# Shaping a minibinder against GPP34

A phenylalanine sits beside a proline in a loop of Golgi phosphoprotein 3 GPP34 from Saccharopolyspora, offering a nonpolar surface among aspartates and tryptophans. This is the site addressed by a 93-residue minibinder.

The target sequence, which may be one domain of the protein: MELILPEELMLIGRTAAGHEHGSSTRLAVAAGVIGELALQRRIMIDGSYAFVTDPTATRHPLLDKLFGELVQRRTAIRLTSFLREQARLYEMWLNQLIAGGLLRPEAASGSFASTRYVPDPKVRNSVLSRLWYLLNGWAKQDPRTVALAGIVHGSDLGDDLIPFPADRATLAVFGQRDPVGQAIGAVHVEDRSAAAGMPFMVLSVPATPAGCTPLGGC

The starting binder: DILTYLIHLRIIDEDGVVLYDEVVTAKIGDKNTDTKFITSGEIKIKIETVKMDANPDLIFFKINVKFGDLTGVAFFNVEKLDFGIHDAEVEVE

The two are predicted to dock like this:
């Protein structure tokens, strides 16, 4: 069975024992939805926006349910907004993979432990292997695996998924080229700015030269 | 301190001809990585062994092979305390 990006990211976004790799897994799966639609040429990404270029169904039932909602908007959507919306639907992907037998719920033990969702080891390892071969230059740069690499980097999963240090450096090169994975970082920047309270006041305090940010970055 | 793993390494070409078929060792100590080189005639083998903090019960291996102009790579992992003989196969092309 061929998997699509959000399904692949659900499987590798957790350990073999079923523990999620931190809070970025929700955004990684959301980025997988966006990346899959772009791979299938249903959307185009331009800067920080996405727009529908082809409303034809993808023939994946859950993806088509989500894509149909996007088609009804008939406007461009900010990638960060799109990511936040798709991250709220994480449990739909989780439940689909449970029903398909690719994740198995296991009861948690101990204080503060949550339910674990144990991935099928053969399928999870197949996805990781495909990523590892890409990073070592063995396989051709298949667009799906390139998109997967960009999202893995953008969601900060490299230290969790890539054992070999030189390969983590190669992953960063793929991440630098991937606007979908980069949009995950943009969500975090937006969240930090909102938490800081007054981003307008920060912009007005330093009289910065042309070409510099209000925070002094050049 | 030092963990030693036995690998039954087979190297084959595109036609399935066995070019190398030996049991070799790979070690890992206090460092998170180790690299071993093996030369057997024209065959050059590099075995990288890694411990990952994210997967502390596993040991990860990457095996690169060169045989003349042919190259190959394979990956596998084992349970940290599984000291049996582990099969690995690398196809060169």
């Amino acid at each position: 069975m061929e998997l699509i990006l959000p399904e692949e990211l659900m499987l590798i976004g957790r350990t073999a024992a079923g523990h999620e790799h931190g809070s970025s897994t929700r955004l990684a799966v959301a980025a997988g939805v966006i990346g899959e639609l772009a791979l299938q040429r249903r959307i185009m990404i331009d800067g920080s926006y996405a727009f529908v270029t082809d409303p034809t169904a993808t023939r994946h039932p859950l993806l088509d349910k989500l894509f149909g909602e996007l088609v009804q908007r008939r406007t461009a959507i900010r990638l960060t907004s799109f990511l936040r919306e798709q991250a709220r639907l994480y449990e739909m992907w989780l439940n689909q993979l449970i029903a398909g037998g690719l994740l198995r719920p296991e009861a948690a033990s101990g204080s503060f432990a949550s339910t674990r969702y144990v991935p099928d080891p053969k399928v999870r390892n197949s996805v990781l292997s495909r990523l590892w071969y890409l990073l070592n230059g063995w396989a051709k740069q298949d667009p799906r695996t390139v998109a997967l690499a960009g999202i893995v980097h953008g969601s900060d999963l490299g230290d969790d998924l890539i054992p070999f240090p030189a390969d983590r450096a190669t992953l960063a090169v793929f991440g630098q080229r991937d606007p979908v994975g980069q949009a995950i970082g943009a969500v975090h920047v937006e969240d930090r700015s909102a938490a800081a309270g007054m981003p307008f006041m920060v912009l007005s305090v330093p009289a910065t030269p042309a070409g510099c940010t209000p925070l002094g970055g050049c | 301190d030092i963990l030693t793993y036995l690998i039954h390494l087979r190297i084959i070409d595109e036609d399935g001809v066995v070019l190398y078929d030996e049991v070799v060792t790979a070690k890992i100590g206090d460092k998170n990585t180790d690299t071993k080189f093996i030369t057997s005639g024209e065959i050059k083998i590099k075995i990288e062994t890694v411990k990952m903090d994210a997967n502390p019960d596993l040991i990860f291996f990457k095996i690169n092979v060169k045989f003349g102009d042919l190259t190959g790579v394979a990956f596998f992992n084992v349970e940290k305390l599984d000291f049996g003989i582990h099969d690995a196969e690398v196809e060169v092309e």

Every effect described here rests on a model's assessment of a predicted interface, so both structures and outcomes are computed rather than measured.

The phenylalanine is the target's F164, initially contacted by the binder's E48, V50, K62 and F75. Binder M52 and F60 meet the neighbouring P163, while binder V73 and E93 lie against target W138. Each trial alters the current lead, the best design so far, and is compared with it. Positions named between 46 and 93 belong to the binder, and all others to the target.

## Around the target's D160 to F164 stretch

Trial 1 makes the loop change A54->S and gives a poorer predicted binder. Alanine rests against target D160, whereas serine only grazes D159 and D160, and binder M52 loses contact with L161. The added hydroxyl may disturb the packing without finding a partner.

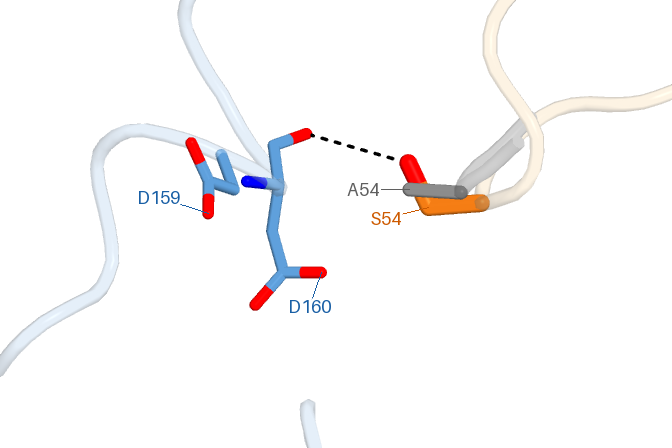
A54->S near target D159 and D160, with the old side chain gray, the new one orange and target residues blue. Each close-up shows one of several predicted models, with close polar atoms joined by dashes; some don't hold up in repeat predictions, and the text doesn't count them.

Trial 2 combines M52->Q and K62->Q, and predicted binding is far weaker. In the current lead, loop residue M52 lies across target D160, L161 and P163, while K62 on strand 5 hydrogen-bonds to N136 and forms a salt bridge with D167. Glutamine is more polar than methionine and lacks lysine's charge, so either change could hurt, but the variant cannot be placed reliably on the target.

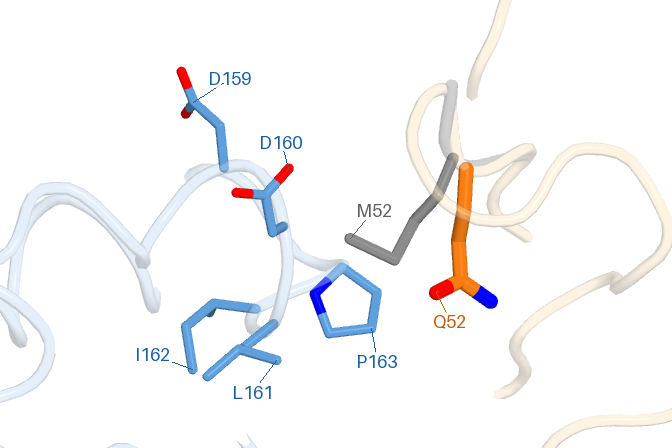
M52->Q, overlaid on the earlier design's pose, beside target D159 through P163.

Trial 3, with V50->Y and F75->W, is expected to give a much weaker binder. V50 on strand 4 normally meets target P163 and F164, and F75 on strand 6 nestles among W132, Y133, N136 and F164. Larger rings may crowd these sites, though the new binding arrangement is too uncertain to show this.

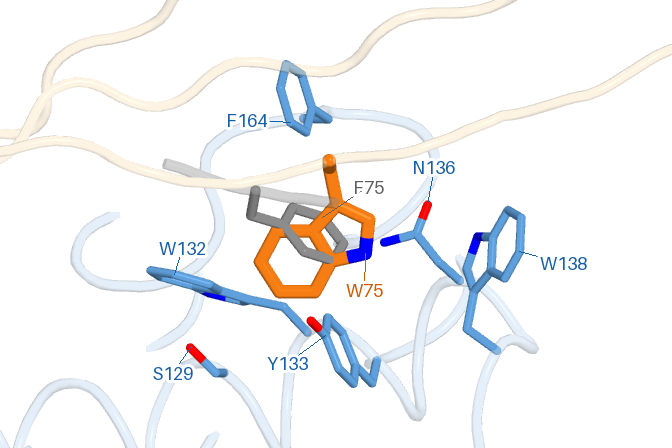
F75->W among target W132, Y133, N136, W138 and F164.

## The rim at target A16 and R124

Trial 4 introduces N55->E, and predicted binding is stronger. The loop asparagine only brushes target D160. Glutamate contacts T15, hydrogen-bonds to the backbone of A16 and forms a salt bridge with R124, so its extra reach and negative charge probably both help. E55 joins the current lead.

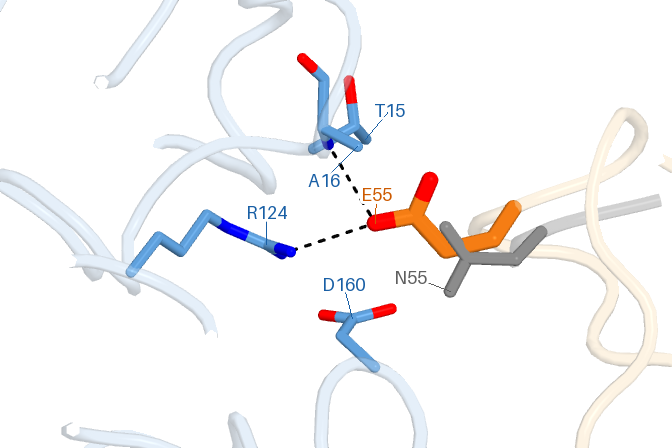
N55->E with target T15, A16, R124 and D160.

Trial 5 pairs L58->Y with E91->G and yields a far poorer predicted binder. Beforehand, L58 skims target A16 and E91 has no persistent contact. Tyrosine might crowd the rim, or glycine might loosen strand 7, but without a dependable model of the complex these remain guesses.

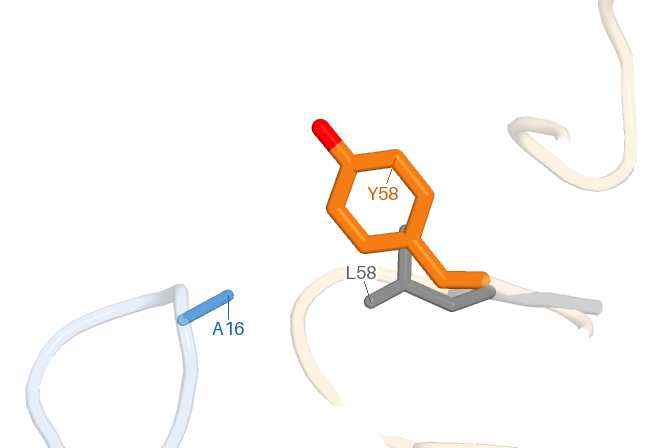
L58->Y, superimposed on the earlier design's pose, near target A16.

## The edges at target D160 and W138

Trial 6 makes A54->S and E93->R, producing a better predicted binder. Serine keeps alanine's contact with target D160 and this time hydrogen-bonds to its backbone. R93 lies against W138 as glutamate does, but a positive group may suit the aromatic ring better. Since serine alone is unfavorable in trial 1, the gain could reflect arginine, a loop now supported by E55, or both. Both changes carry forward.

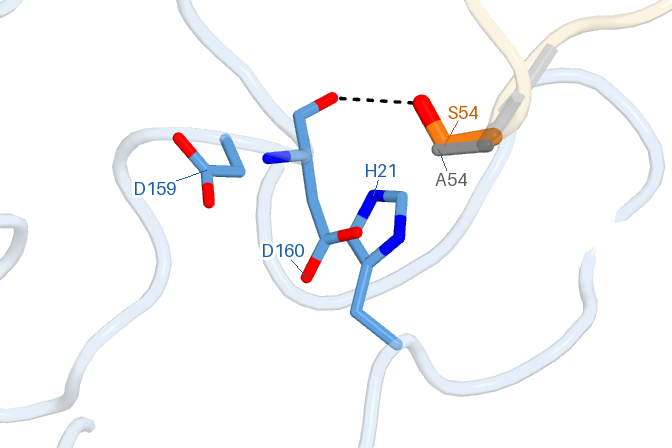
A54->S with target H21, D159 and D160.

In trial 7, F61->W and E91->L leave predicted binding about the same. Old and new side chains alike make only glancing contact, position 61 with target F164 and position 91 with W138. Binder R93 gains a hydrogen bond to the W138 backbone without evident benefit, and neither change is kept.

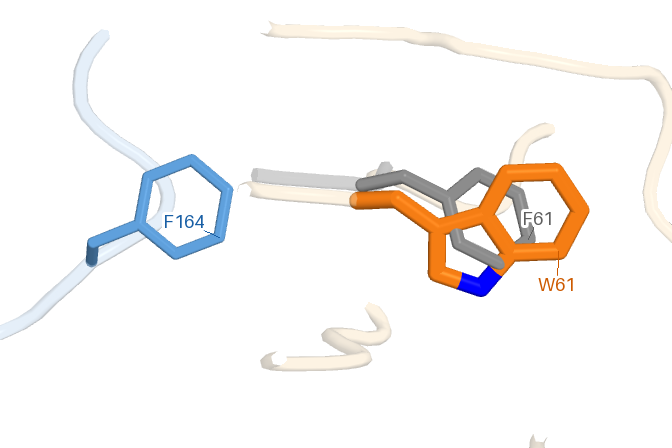
F61->W near target F164.

## Packing around target P163

Trial 8 brings K46->N and V50->L to strand 4, and the result is expected to be a much weaker binder. Position 46 has no stable target contact in either form, and leucine meets P163 and F164 just as valine does. The contacts leave this loss unexplained.

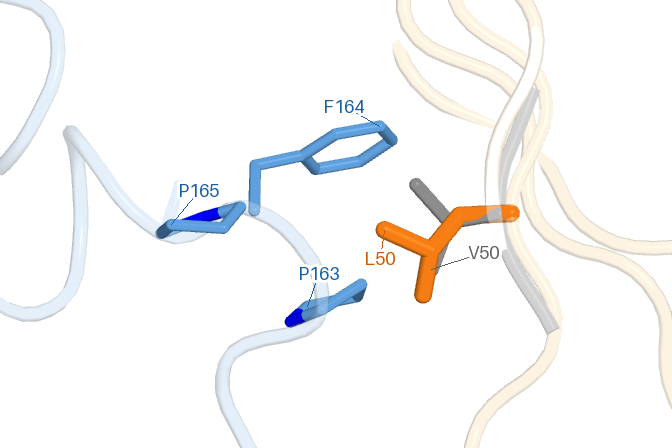
V50->L beside target P163, F164 and P165.

With M52->R and F60->Y in trial 9, predicted binding is far weaker. Methionine spans target D160 through P163 in the current lead. Arginine retains the P163 packing but trades the rest for hydrogen bonds to the D159 and D160 backbones, while tyrosine preserves phenylalanine's contacts with W132 and P163. Binder S54 also loses its hold on D160, and E55 leaves T15, suggesting a displaced loop.

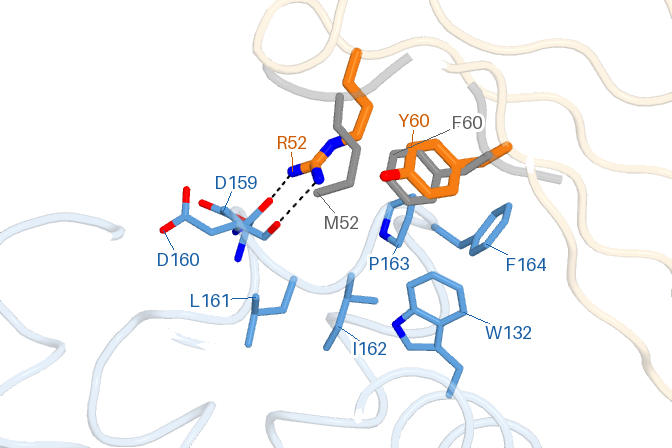
M52->R and F60->Y with target W132 and D159 through F164.

Trial 10 tests M52->L with N77->P and gives a far poorer predicted binder. Of methionine's partners, the shorter, branched leucine keeps only target P163. Position 77 remains marginal, brushing N125 and now W132, but proline lacks a backbone NH and could distort strand 6. Either change may be responsible.

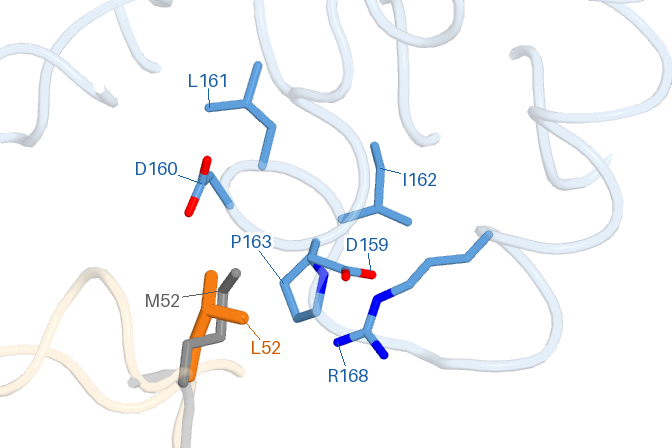
M52->L with target D159 through P163 and R168.

## Target Y133, N136 and their neighbours

Trial 11 applies V73->L and A74->G to strand 6, and the design is expected to be a stronger binder. Leucine keeps valine's contacts with target Y133 and W138, reaches N136, and hydrogen-bonds through its own backbone to Y133. Position 74 hardly meets Y133 in either form. Binder T71 gains contact with W138, while F75 gives up N136. Leucine's reach and glycine's flexibility may together let the strand settle, and both enter the current lead.

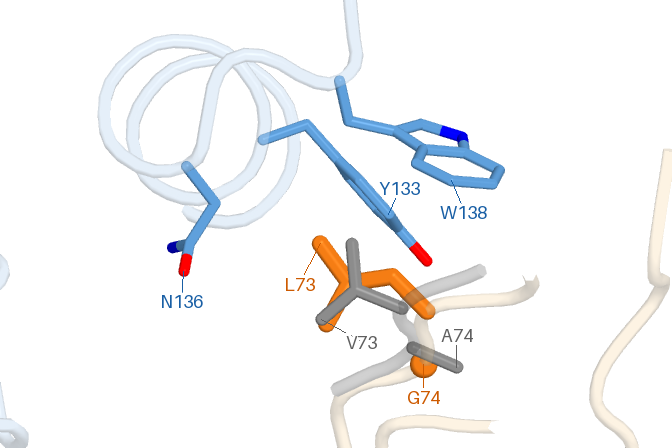
V73->L and A74->G beside target Y133, N136 and W138.

In trial 12, T71->L and F75->Y make predicted binding much weaker. Position 71 still lies against target W138. Tyrosine retains the packing with W132, Y133 and F164, adding hydrogen bonds to N136 and D167 and a backbone bond to Y133. These contacts do not account for the decline, although burying a hydroxyl near the partners of binder K62 might cost more than it returns.

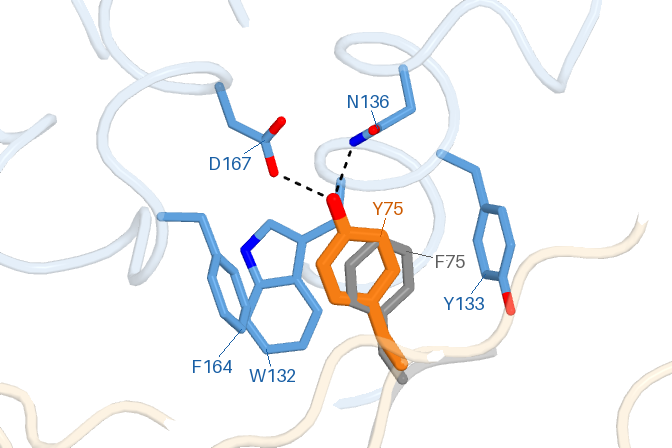
F75->Y among target W132, Y133, N136, F164 and D167.

Trial 13 makes K62->L alone, giving a far poorer predicted binder. Leucine still touches target F164 but cannot supply the N136 hydrogen bond or D167 salt bridge. New contacts elsewhere, including a hydrogen bond from binder N77 to N125, do not compensate. This points to the importance of lysine's charged tip.

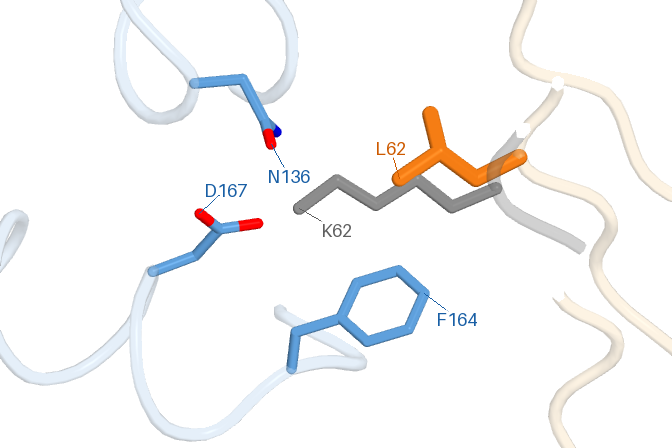
K62->L with target N136, F164 and D167.

## Target F164 and the flanking sites

Predicted binding is weaker in trial 14, which combines V50->F and G74->M. Phenylalanine keeps valine's partners, target P163 and F164, and methionine, like glycine, scarcely reaches Y133. Added bulk could strain either site, but the contacts reveal no cause.

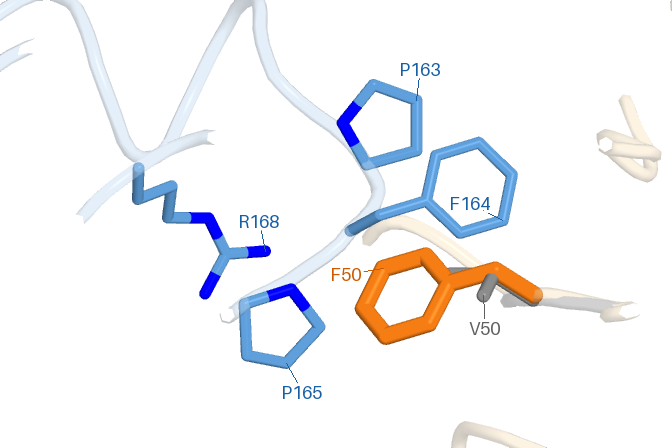
V50->F near target P163, F164, P165 and R168.

Trial 15 couples V50->Y with E55->D, and a much weaker binder is expected. Tyrosine still meets target P163 and F164, and aspartate preserves the interactions with T15, A16 and R124. The same partners can hide poorer geometry, perhaps from a crowded ring or a shorter acid pulling on the loop.

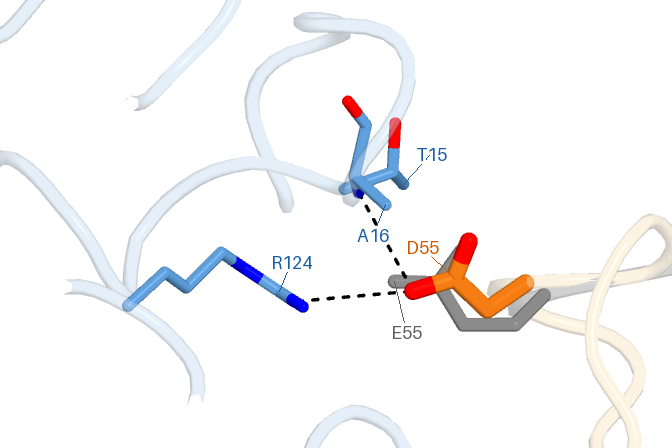
E55->D with target T15, A16 and R124.

Trial 16 introduces E48->R and T71->K, with predicted binding essentially unchanged. Arginine has less contact with target F164 than glutamate does, while lysine takes threonine's place against W138. These positions seem tolerant, and the current lead stays as it is.

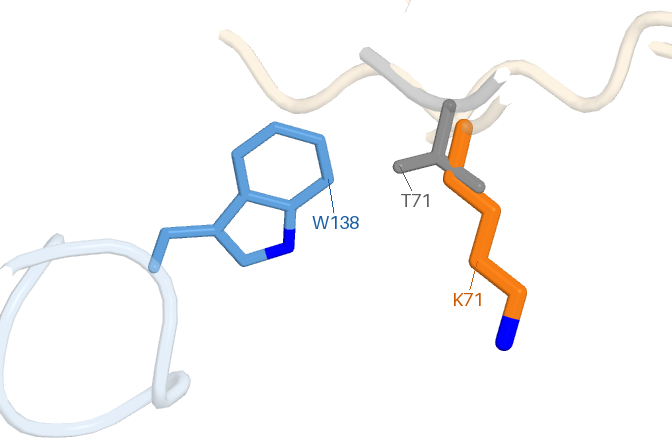
T71->K beside target W138.

In trial 17, K62->Y produces a far poorer predicted binder. The ring lies against target W132, P163 and F164, but the polar links to N136 and D167 disappear, and binder F60 loses W132 and P163. Tyrosine appears to usurp its neighbour's place, and extra packing by binder L58, L73 and F75 does not make up the difference.

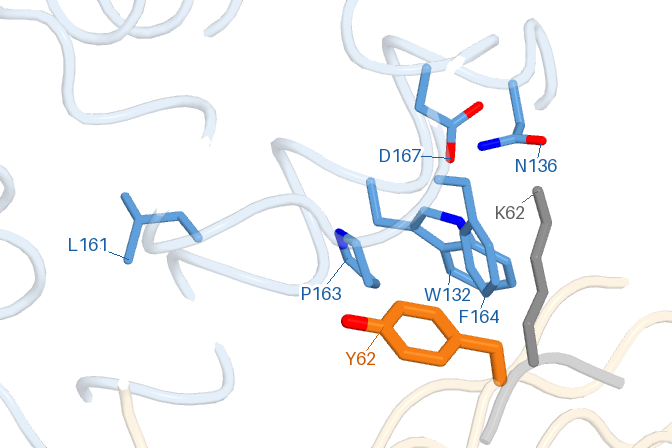
K62->Y among target W132, N136, P163, F164 and D167.

Trial 18 makes E48->D and gives a comparable predicted binder. The shorter acid still reaches target F164, suggesting that exact length matters little here. The current lead retains glutamate.

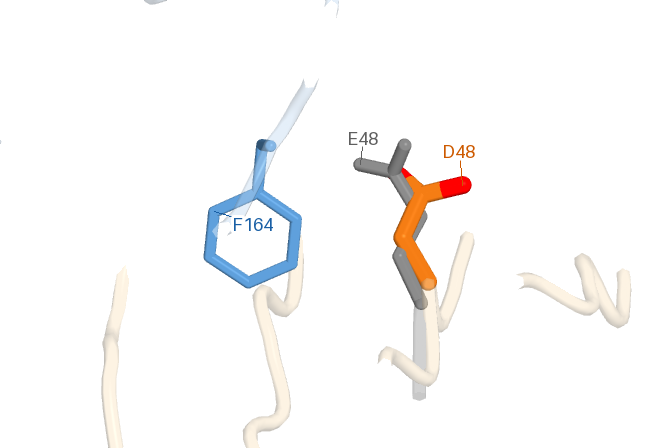
E48->D beside target F164.

## The whole interface

The best design overall comes from trial 11. It carries A54->S, N55->E, V73->L, A74->G and E93->R, and is a far better predicted binder than the start.

Its sequence: DILTYLIHLRIIDEDGVVLYDEVVTAKIGDKNTDTKFITSGEIKIKIETVKMDSEPDLIFFKINVKFGDLTGLGFFNVEKLDFGIHDAEVEVR

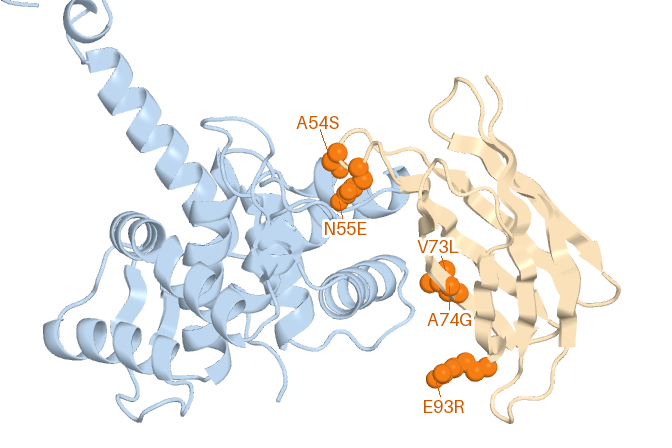
The final complex, with the target pale blue, the binder pale orange and side chains that differ from the start as orange spheres.

The predictions favor a closely fitted nonpolar centre, with binder V50, M52, F60 and F75 covering target P163, F164, W132 and Y133. Beside it they favor lysine at 62, reaching N136 and D167, and glutamate at 55, reaching A16 and R124. These charged positions have the clearest support, because single changes isolate them. L73 with G74 near target Y133, and S54 at D160 with R93 at W138, are supported only as pairs. Position 48 appears permissive.

The predictions argue against removing the charge at 62. They also disfavor variants with larger residues at 50 or 75, replacements for M52, or proline at 77, although accompanying changes may share the blame. On this surface, preserving the modelled fit appears to matter more than simply adding bulk or hydrogen bonds.